# Substitutions in a nanobody against the VRR-NUC domain-containing protein of *Nocardiopsis*

The target was the VRR-NUC domain-containing protein from *Nocardiopsis*, possibly one domain of it. The binder was a nanobody, numbered here sequentially along the chain shown. No laboratory binding measurement enters this account: structures and outcomes alike are computed predictions.

Target sequence: MTIADRAAPATETGTIENEIEAYLLESCRAVGFLCWKFTSPGRAGVPDRVVIAPQATVFVEVKRPGGRLRPLQEAVKAKMLRAGAAVYVVDSRSAVDALIAELAAD

Starting nanobody: EVQLQASGGGLVQAGGSLRLSCAASGSIAFFISGAWYRQSPGKERELVAKSRLGKTTYADSVKGRFTISNDAAKNTVDLQMNSLKPEDTAVYYCNARIYPTGSSDVDPDDVWGQGTQVTVSS

The predicted pose of the binder on its target:
């Protein structure tokens, strides 16, 4: 069991996820990428964010370290991948750094 | 730490189909890109198909016959090979750029799988 497997209070788990999402938003702003909240009215389970960069537009879901997508989120991700979308799950500041670096690379 | 396991190779008659799968073992955060290469005896390894940031690229010799895709349920990068020809006979290798879960290293791992033999008989 990792630290992520403990029965953490909802507030602590949500705080960690919020910090990673804020880091994603800040990192996108620093390099000039758009990072917008993504919603699909009437459809649950879509990724939280769409990141728009010159070379690609990708969807991003943020989770706490070691966190798993809920079953509905997994199903939505699978549909989006089949339709040709790029969908990423980031669970750490370093994963965010990696994604931003890839989007910024030519 | 992270290893790629390629599977799905074998012997098939010309005109047949095979599906190759490339699965990551270990804890991964996400795939950045996935690719399939192949190598015939006496030839250099060549790119067959690549998927990166939602975009796909195919060698001219396989366009319209092969399809690279991600399988989110299995966390694999798959190559569907249809209308196989004897010239497709080769060892097929998968390659991926991935980020392991919990890594503090910002550089992605560039990981190769072991080859899987595809033999197409006439």
């Amino acid at each position: 069991m990792t630290i992520a497997d403990r029965a953490a209070p909802a507030t602590e788990t949500g705080t960690i996820e919020n910090e990673i999402e804020a880091y994603l938003l800040e990192s996108c702003r620093a390099v000039g990428f758009l990072c917008w909240k993504f919603t699909s009215p009437g459809r649950a389970g879509v990724p939280d964010r769409v990141v728009i960069a010159p070379q690609a537009t990708v969807f991003v879901e943020v989770k706490r370290p070691g966190g798993r997508l809920r079953p509905l989120q997994e199903a939505v991700k699978a549909k989006m991948l089949r339709a040709g979308a790029a969908v990423y799950v980031v669970d750490s500041r370093s994963a965010v750094d990696a994604l931003i670096a890839e989007l910024a690379a030519d | 730490e992270v290893q790629l396991q390629a599977s799905g190779g074998g012997l098939v008659q010309a005109g047949g189909s095979l599906r190759l799968s490339c699965a990551a073992s270990g804890s991964i955060a996400f795939f950045i890109s996935g690719a399939w290469y192949r190598q015939s005896p006496g030839k250099e390894r060549e790119l067959v198909a690549k998927s990166r940031l939602g975009k796909t690229t195919y060698a001219d010799s396989v366009k319209g016959r092969f399809t690279i895709s991600n399988d989110a349920a299995k966390n694999t990068v798959d190559l569907q090979m249809n209308s196989l020809k004897p010239e497709d006979t080769a060892v097929y290798y998968c390659n991926a750029r991935i980020y392991p879960t919990g890594s503090s290293d910002v550089d992605p791992d560039d990981v190769w799988g072991q080859g899987t033999q595809v033999t197409v008989s006439s």

The site poses a mixed chemical problem. Target strand residues A56, V58, Y88 and V90 and helix residues A95, A98, L99 and L103 offer a mostly nonpolar surface built largely from small side chains. Acidic groups interrupt it: D91, D97, E102 and, at the end of the chain shown, D106. A binder must therefore cover greasy surface while answering negative charge.

In the starting model, binder F30 and I32 in CDR1, R52, L53 and K55 in CDR2, and R97 and Y99 in CDR3 made the main contacts. Each round below applied one or two substitutions to the running best, the most favorable design so far.

## 1. Round 1: R52N

The substitution replaced R52 in CDR2 with asparagine. The arginine formed a salt bridge with target E102 and also hydrogen-bonded to that residue's backbone.

Due to R52N, the interaction was predicted to be undermined, and the starting design remained the running best. The model gave N52 no reliable placement at the interface. A likely reason is charge: asparagine is neutral and cannot replace arginine's salt bridge with an acidic residue.

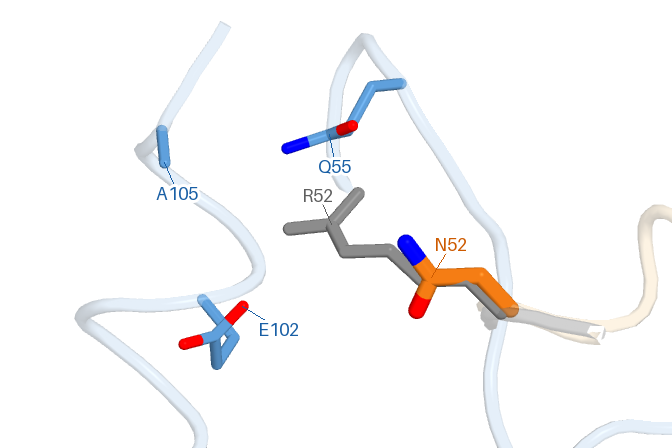
R52N laid onto the earlier design's pose, with the old side chain gray, the new one orange and target residues Q55, E102 and A105 blue. Each close-up shows one of several predicted models, with close polar atoms joined by dashes; a bond that most other predictions lack is treated as absent in the text.

## 2. Round 2: L53W

The substitution replaced L53 in CDR2 with tryptophan. The leucine rested against target A56, Y88 and L103, all part of the nonpolar surface.

The predicted verdict on L53W was improved binding, and the substitution was carried forward. W53 kept all three of those contacts, added V58, L99 and E102, and formed a hydrogen bond with target D106. Elsewhere, binder R97 and P108 both gained packing against E102. The larger aromatic side chain probably helped by covering more of the nonpolar surface.

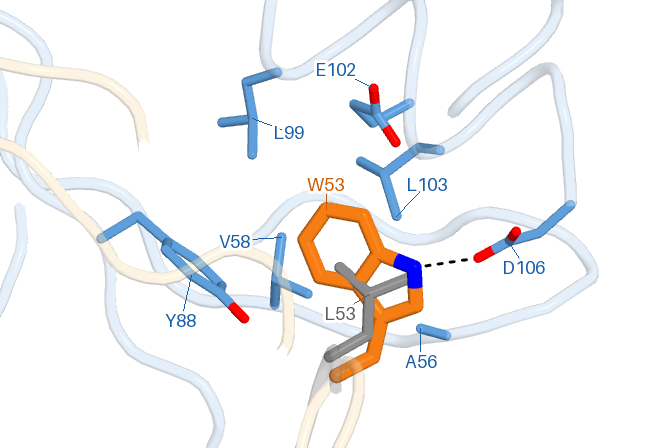
L53W beside target residues A56, V58, Y88, L99, E102, L103 and D106.

## 3. Round 3: I98L

The substitution replaced I98 in CDR3 with leucine. The isoleucine had no lasting contact with the target.

For the I98L mutant, target binding was predicted to be preserved, at about the level of the running best, which stayed as it was. L98 made no lasting contact either. Two contacts elsewhere disappeared: a hydrogen bond from binder Y99 to the backbone of target S94, and packing of binder V106 against target D97. The small effect probably reflects an exchange of two similar nonpolar side chains at a position with little direct role.

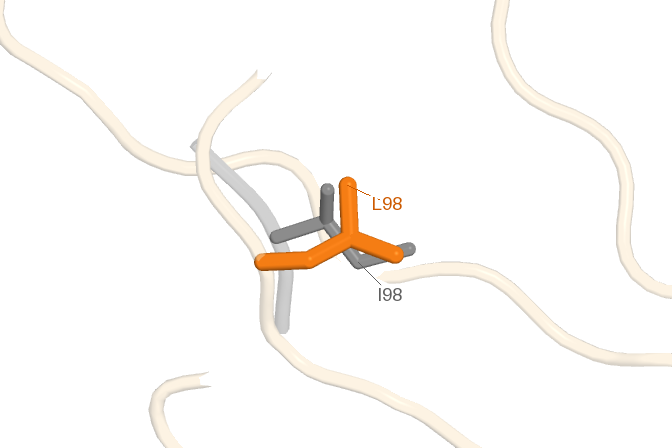
I98L in CDR3, with no target residue close enough to be drawn.

## 4. Round 4: I32F

The substitution replaced I32 in CDR1 with phenylalanine. The isoleucine packed against target E102 alone.

With I32F in place, the running best was predicted to be outperformed as a binder of the target, so the substitution was carried forward. F32 kept contact with E102 and added Y88 and L99. Nearby, binder F30 gained V90 and A95. There were losses too: the hydrogen bond from Y99 to the backbone of A95, one from the backbone of binder S104 to target S94, and packing of P108 against E102. The broader aromatic contact presumably outweighed them.

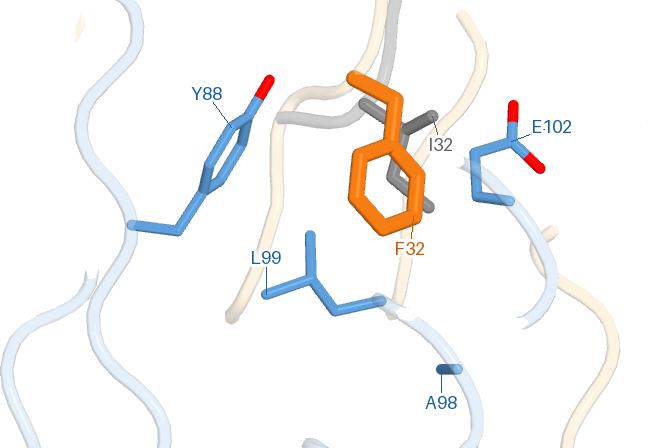
I32F beside target residues Y88, A98, L99 and E102.

## 5. Round 5: S103Y

The substitution replaced S103 in CDR3 with tyrosine. The serine made only a slight contact with target S94.

Following S103Y, the target was predicted to be bound far worse than by the running best, which was retained. Y103 could not be placed with confidence, so there are no new contacts to interpret. Tyrosine is much bulkier than serine, and crowding is a plausible explanation, though the contacts do not establish it.

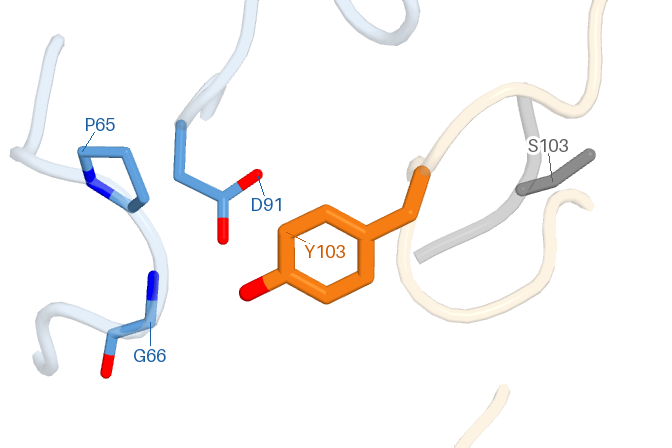
S103Y laid onto the earlier design's pose, near target residues P65, G66 and D91.

## 6. Round 6: F30Y and P108V

Two substitutions were made together. In CDR1, F30 became tyrosine; the phenylalanine packed against target Y88, V90, A95 and L99. In CDR3, P108 became valine; the proline lightly brushed target E102.

Due to F30Y and P108V, the interaction was predicted to be essentially undisturbed, and neither substitution was carried forward. Y30 kept only its packing against Y88, while V108 packed more fully against E102. The backbone of S104 also regained a hydrogen bond to target S94. These gains may have offset the lost nonpolar contacts, but the pair does not reveal either substitution's separate effect.

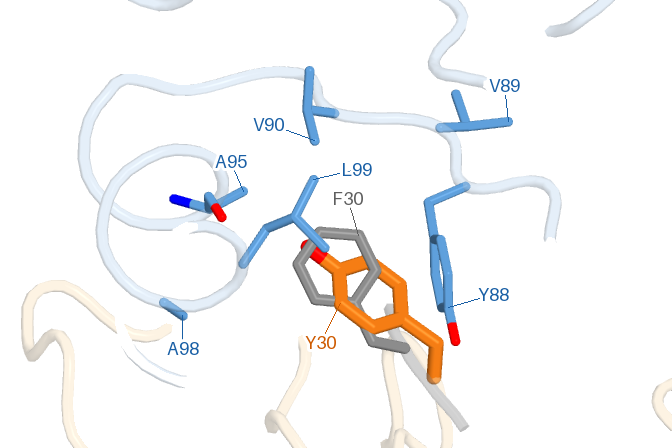
F30Y beside target residues Y88, V89, V90, A95, A98 and L99.

## 7. Round 7: F32H

The substitution replaced F32 in CDR1 with histidine. The phenylalanine, introduced in round 4, packed against target Y88, L99 and E102.

The predicted verdict on F32H was greatly reduced binding, and F32 was kept. H32 had no dependable position in the model. Histidine has a smaller, more polar ring than phenylalanine, which probably suits this largely nonpolar contact less well.

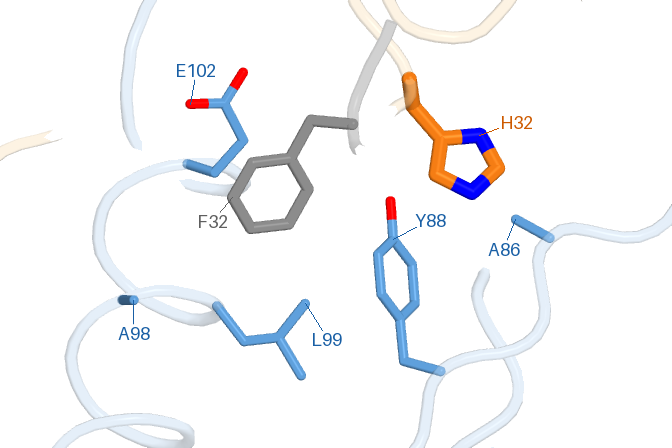
F32H beside target residues A86, Y88, A98, L99 and E102.

## 8. Round 8: F30D

The substitution replaced F30 in CDR1 with aspartate. The phenylalanine packed against target Y88, V90, A95 and L99.

For the F30D mutant, target binding was predicted to be strongly diminished, so the running best stood. The model offered no trustworthy placement for D30. The likely problem is a negative charge where the target presents mainly nonpolar side chains.

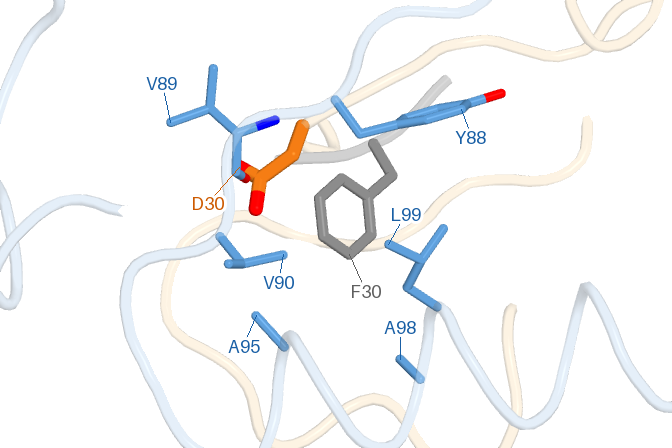
F30D laid onto the earlier design's pose, near target residues Y88, V89, V90, A95, A98 and L99.

## 9. Round 9: F31V and R52N

Two substitutions were made together. F31 in CDR1, which had a marginal contact with target Y88, became valine. R52 in CDR2, which packed against target E102 and formed salt bridges with both E102 and D106, became asparagine.

With F31V and R52N in place, the running best was predicted to remain by far the better binder of the target. Neither V31 nor N52 was placed reliably. Loss of positive charge at position 52 is a likely contributor, in keeping with R52N alone in round 1, but the share due to F31V remains unknown.

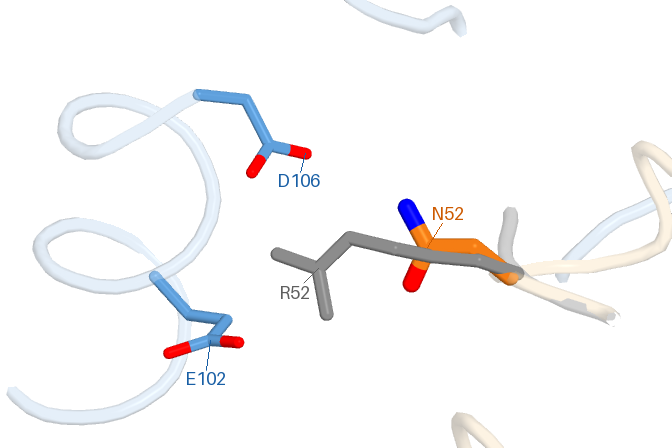
R52N laid onto the earlier design's pose, near target residues E102 and D106.

## 10. Round 10: Y99S

The substitution replaced Y99 in CDR3 with serine. The tyrosine packed against target A98.

Following Y99S, the target was predicted to be bound about as well as by the running best, which was left unchanged. S99 made only a faint contact with A98. Elsewhere, binder F30 gained packing against A98, and P108 gained packing against E102. Those contacts may have compensated for the smaller side chain.

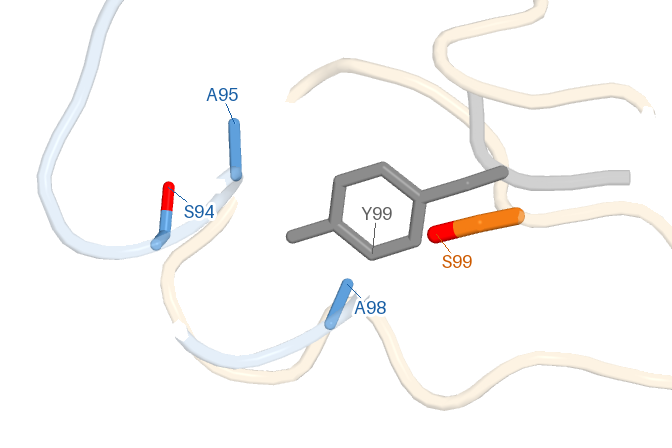
Y99S beside target residues S94, A95 and A98.

## 11. Round 11: S103T

The substitution replaced S103 in CDR3 with threonine. As before, the serine only grazed target S94.

Due to S103T, the interaction was predicted to be more or less undisturbed, and S103 was retained. T103 had the same slight contact with S94. Threonine is only a little larger than serine and is also polar, which probably explains why this position accepted it while tyrosine fared far worse.

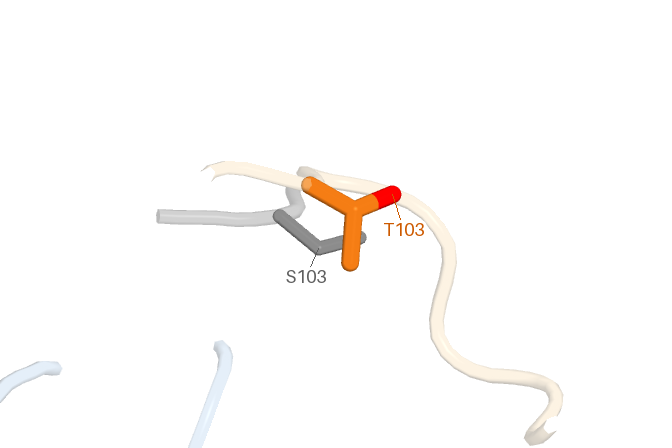
S103T in CDR3, with no target residue close enough to be drawn.

## 12. Round 12: F32W and T101R

Two substitutions were made together. F32 in CDR1, which packed against target Y88, L99 and E102, became tryptophan. T101 in CDR3, which had no lasting contact with the target, became arginine.

The predicted verdict on F32W and T101R was improved binding, and both were carried forward. W32 kept the earlier contacts and added A98. R101 came into slight contact with target D91, while binder V106 gained packing against A98 and A101. Greater aromatic coverage and a positive charge near an acidic residue both suit the site, but the round does not separate their effects.

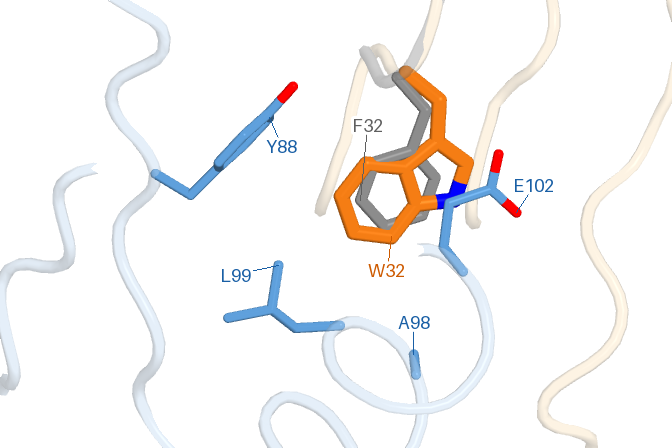
F32W beside target residues Y88, A98, L99 and E102.

## 13. Round 13: K55R

The substitution replaced binder K55 in CDR2 with arginine. The lysine had only a slight contact with target Q55.

For the K55R mutant, target binding was predicted to be preserved at about the same level, and K55 stayed in the running best. R55 formed a hydrogen bond to the backbone of target Q55. Both side chains are long and positively charged, which may be why the exchange mattered little despite the added bond.

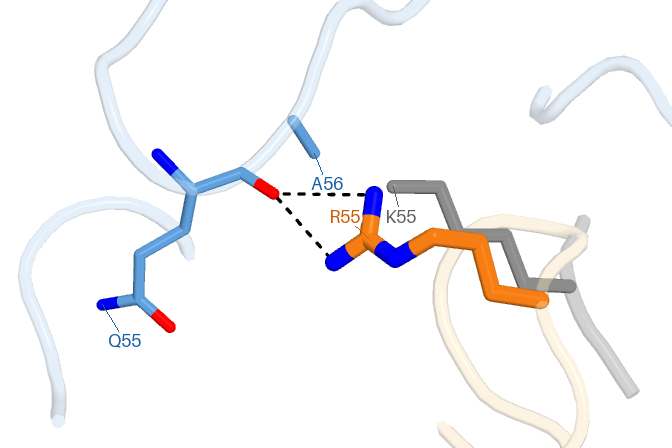
K55R beside target residues Q55 and A56.

## 14. Round 14: R97H

The substitution replaced R97 in CDR3 with histidine. The arginine packed against target E102 and formed a salt bridge with it.

With R97H in place, the running best was predicted to remain by far the better binder, and R97 was kept. H97 had no well-supported placement. Histidine is shorter than arginine and less reliably charged, so it was probably a poor replacement in the pairing with E102.

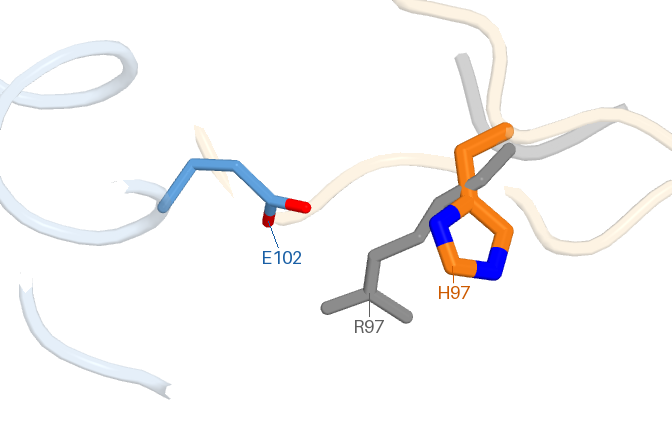
R97H laid onto the earlier design's pose, near target residue E102.

## 15. Round 15: R52F

The substitution replaced R52 in CDR2 with phenylalanine. The arginine formed salt bridges with target E102 and D106.

Following R52F, the target was predicted to be bound far worse than by the running best, which again kept R52. F52 could not be positioned with confidence. Phenylalanine is large but uncharged, so it cannot replace the salt bridges, and this is the likeliest reason for the loss.

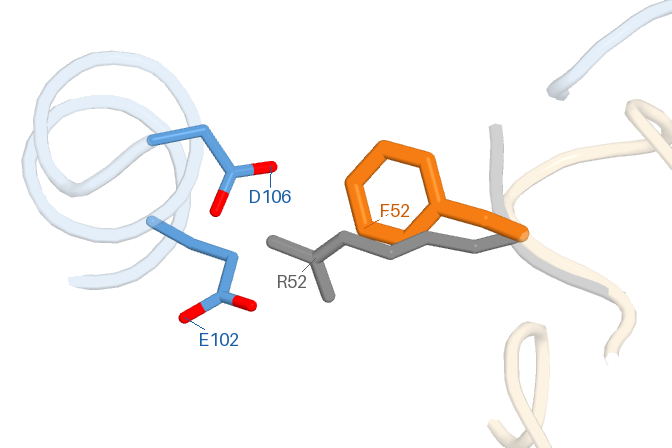
R52F laid onto the earlier design's pose, near target residues E102 and D106.

## 16. Round 16: G54N

The substitution replaced G54 in CDR2 with asparagine. The glycine had only marginal contact with target G84 and A86.

Due to G54N, the interaction was predicted to be reinforced, and the substitution was carried forward. N54 hydrogen-bonded to the backbones of target L81 and A85 and packed against G84, A85 and A86. Binder R52 and W53 each gained a hydrogen bond to target Q55, which W53 also packed against. The likely advantage is that asparagine supplies a polar side chain where glycine has none.

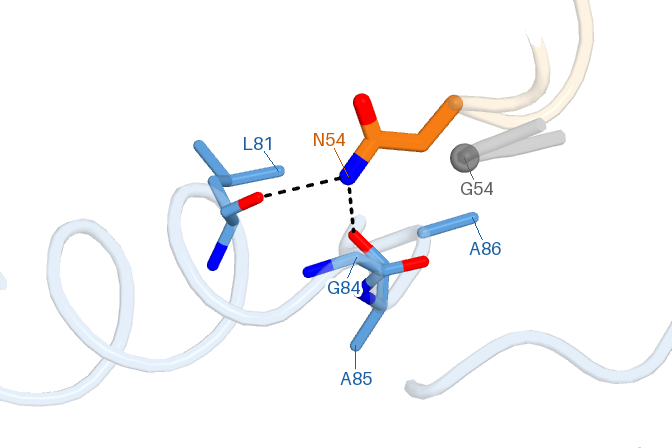
G54N beside target residues L81, G84, A85 and A86.

## 17. Round 17: W53L and K55R

Two substitutions were made together in CDR2. W53, which hydrogen-bonded to target Q55 and packed against Q55, A56, V58, Y88, E102 and L103, became leucine. Binder K55, now without a lasting target contact, became arginine.

The predicted verdict on W53L and K55R was reduced binding, and neither was carried forward. L53 retained only A56, Y88 and L103, while R55 made slight contact with target Q55. R52 gained a hydrogen bond to the backbone of E102. Losses elsewhere included F30 packing against A98, the N54 hydrogen bond to the backbone of L81, and a salt bridge between R101 and target D91. The smaller side chain at position 53 is the likelier cause, since K55R alone had changed little in round 13.

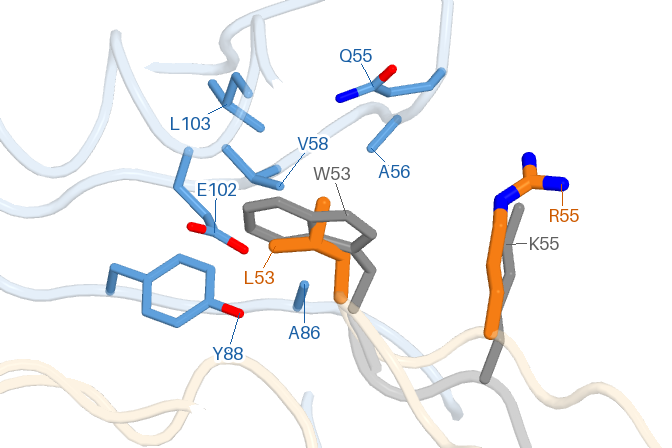
W53L and K55R beside target residues Q55, A56, V58, A86, Y88, E102 and L103.

## 18. Round 18: F30A and R52Y

Two substitutions were made together. F30 in CDR1, which packed against target Y88, V90, A95 and A98, became alanine. R52 in CDR2, which hydrogen-bonded to target Q55 and formed a salt bridge with E102, became tyrosine.

For the F30A and R52Y mutant, target binding was predicted to be severely diminished, and the running best was retained. Neither new side chain had a dependable placement. Alanine offers less nonpolar surface and tyrosine lacks arginine's positive charge; either loss could contribute, and the round does not divide the blame.

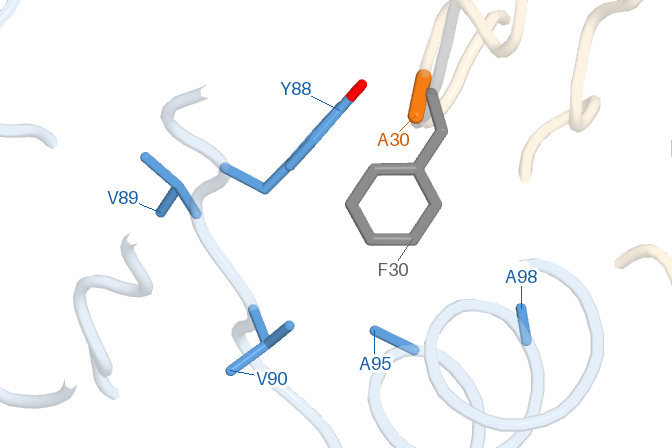
F30A laid onto the earlier design's pose, near target residues Y88, V89, V90, A95 and A98.

## 19. Round 19: K55R

The substitution replaced binder K55 in CDR2 with arginine, this time alone in the design carrying N54. The lysine had no lasting target contact.

With K55R in place, the running best was predicted to be roughly matched as a binder of the target, and K55 was kept. R55 made no lasting contact either. Retaining the positive charge probably left the position's limited role unchanged. The result also supports W53L as the main source of the loss in round 17.

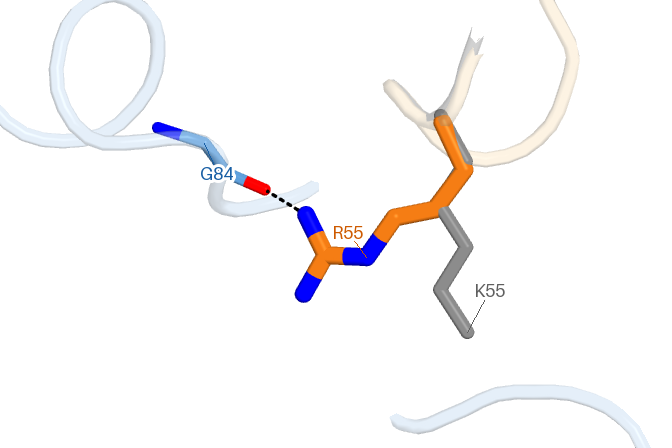
K55R beside target residue G84.

## The overall best design

The overall best was the design reached in round 16. Relative to the start, it carried I32W, L53W, G54N and T101R, and it was predicted to bind far better. The model of its interface was confident, though whether it binds in reality is unknown.

Final nanobody: EVQLQASGGGLVQAGGSLRLSCAASGSIAFFWSGAWYRQSPGKERELVAKSRWNKTTYADSVKGRFTISNDAAKNTVDLQMNSLKPEDTAVYYCNARIYPRGSSDVDPDDVWGQGTQVTVSS

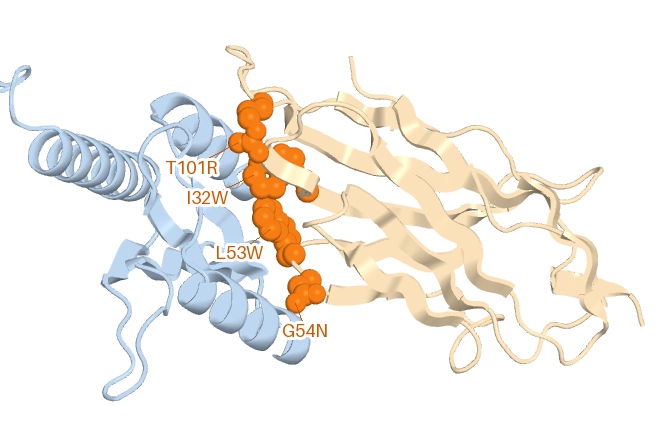
The whole final complex, with the target pale blue, the binder pale orange and the side chains that differ from the start shown as orange spheres.

## What this target wants from a binder

The predictions favor large aromatic side chains at binder positions 32 and 53, facing the nonpolar surface around target Y88. At 53, tryptophan was preferred to leucine when tested alone, and the later paired reversal agreed. At 32, phenylalanine improved on isoleucine, while histidine was strongly disfavored. Tryptophan there belonged to a better design, but it arrived with T101R, so its own contribution remains uncertain.

Position 30 also appears to need an uncharged side chain with substantial nonpolar surface. Phenylalanine served throughout, and aspartate was strongly disfavored. Tyrosine was tolerated alongside P108V; alanine appeared in a much weaker design, but together with R52Y.

The predictions favor arginine at 52 and 97, where it meets the acidic E102. At 52, asparagine and phenylalanine were each unfavorable alone, and the pairs containing asparagine or tyrosine also failed to improve the design. At 97, only histidine was tried, with a large predicted loss. R101 is a plausible partner for D91, but its benefit was never isolated.

Asparagine at 54 was favored over glycine, adding polar contacts with the target backbone around L81 and A85. Other positions looked more permissive: 55 accepted either lysine or arginine, 98 accepted isoleucine or leucine, and 99 accepted tyrosine or serine. Position 103 accepted serine or threonine, but not the much larger tyrosine.

Overall, the predictions favor broad aromatic cover over the nonpolar surface, positive charge opposite E102, and a small polar side chain at 54. They advise against negative charge at 30, loss of arginine at 52 or 97, and bulk at 103.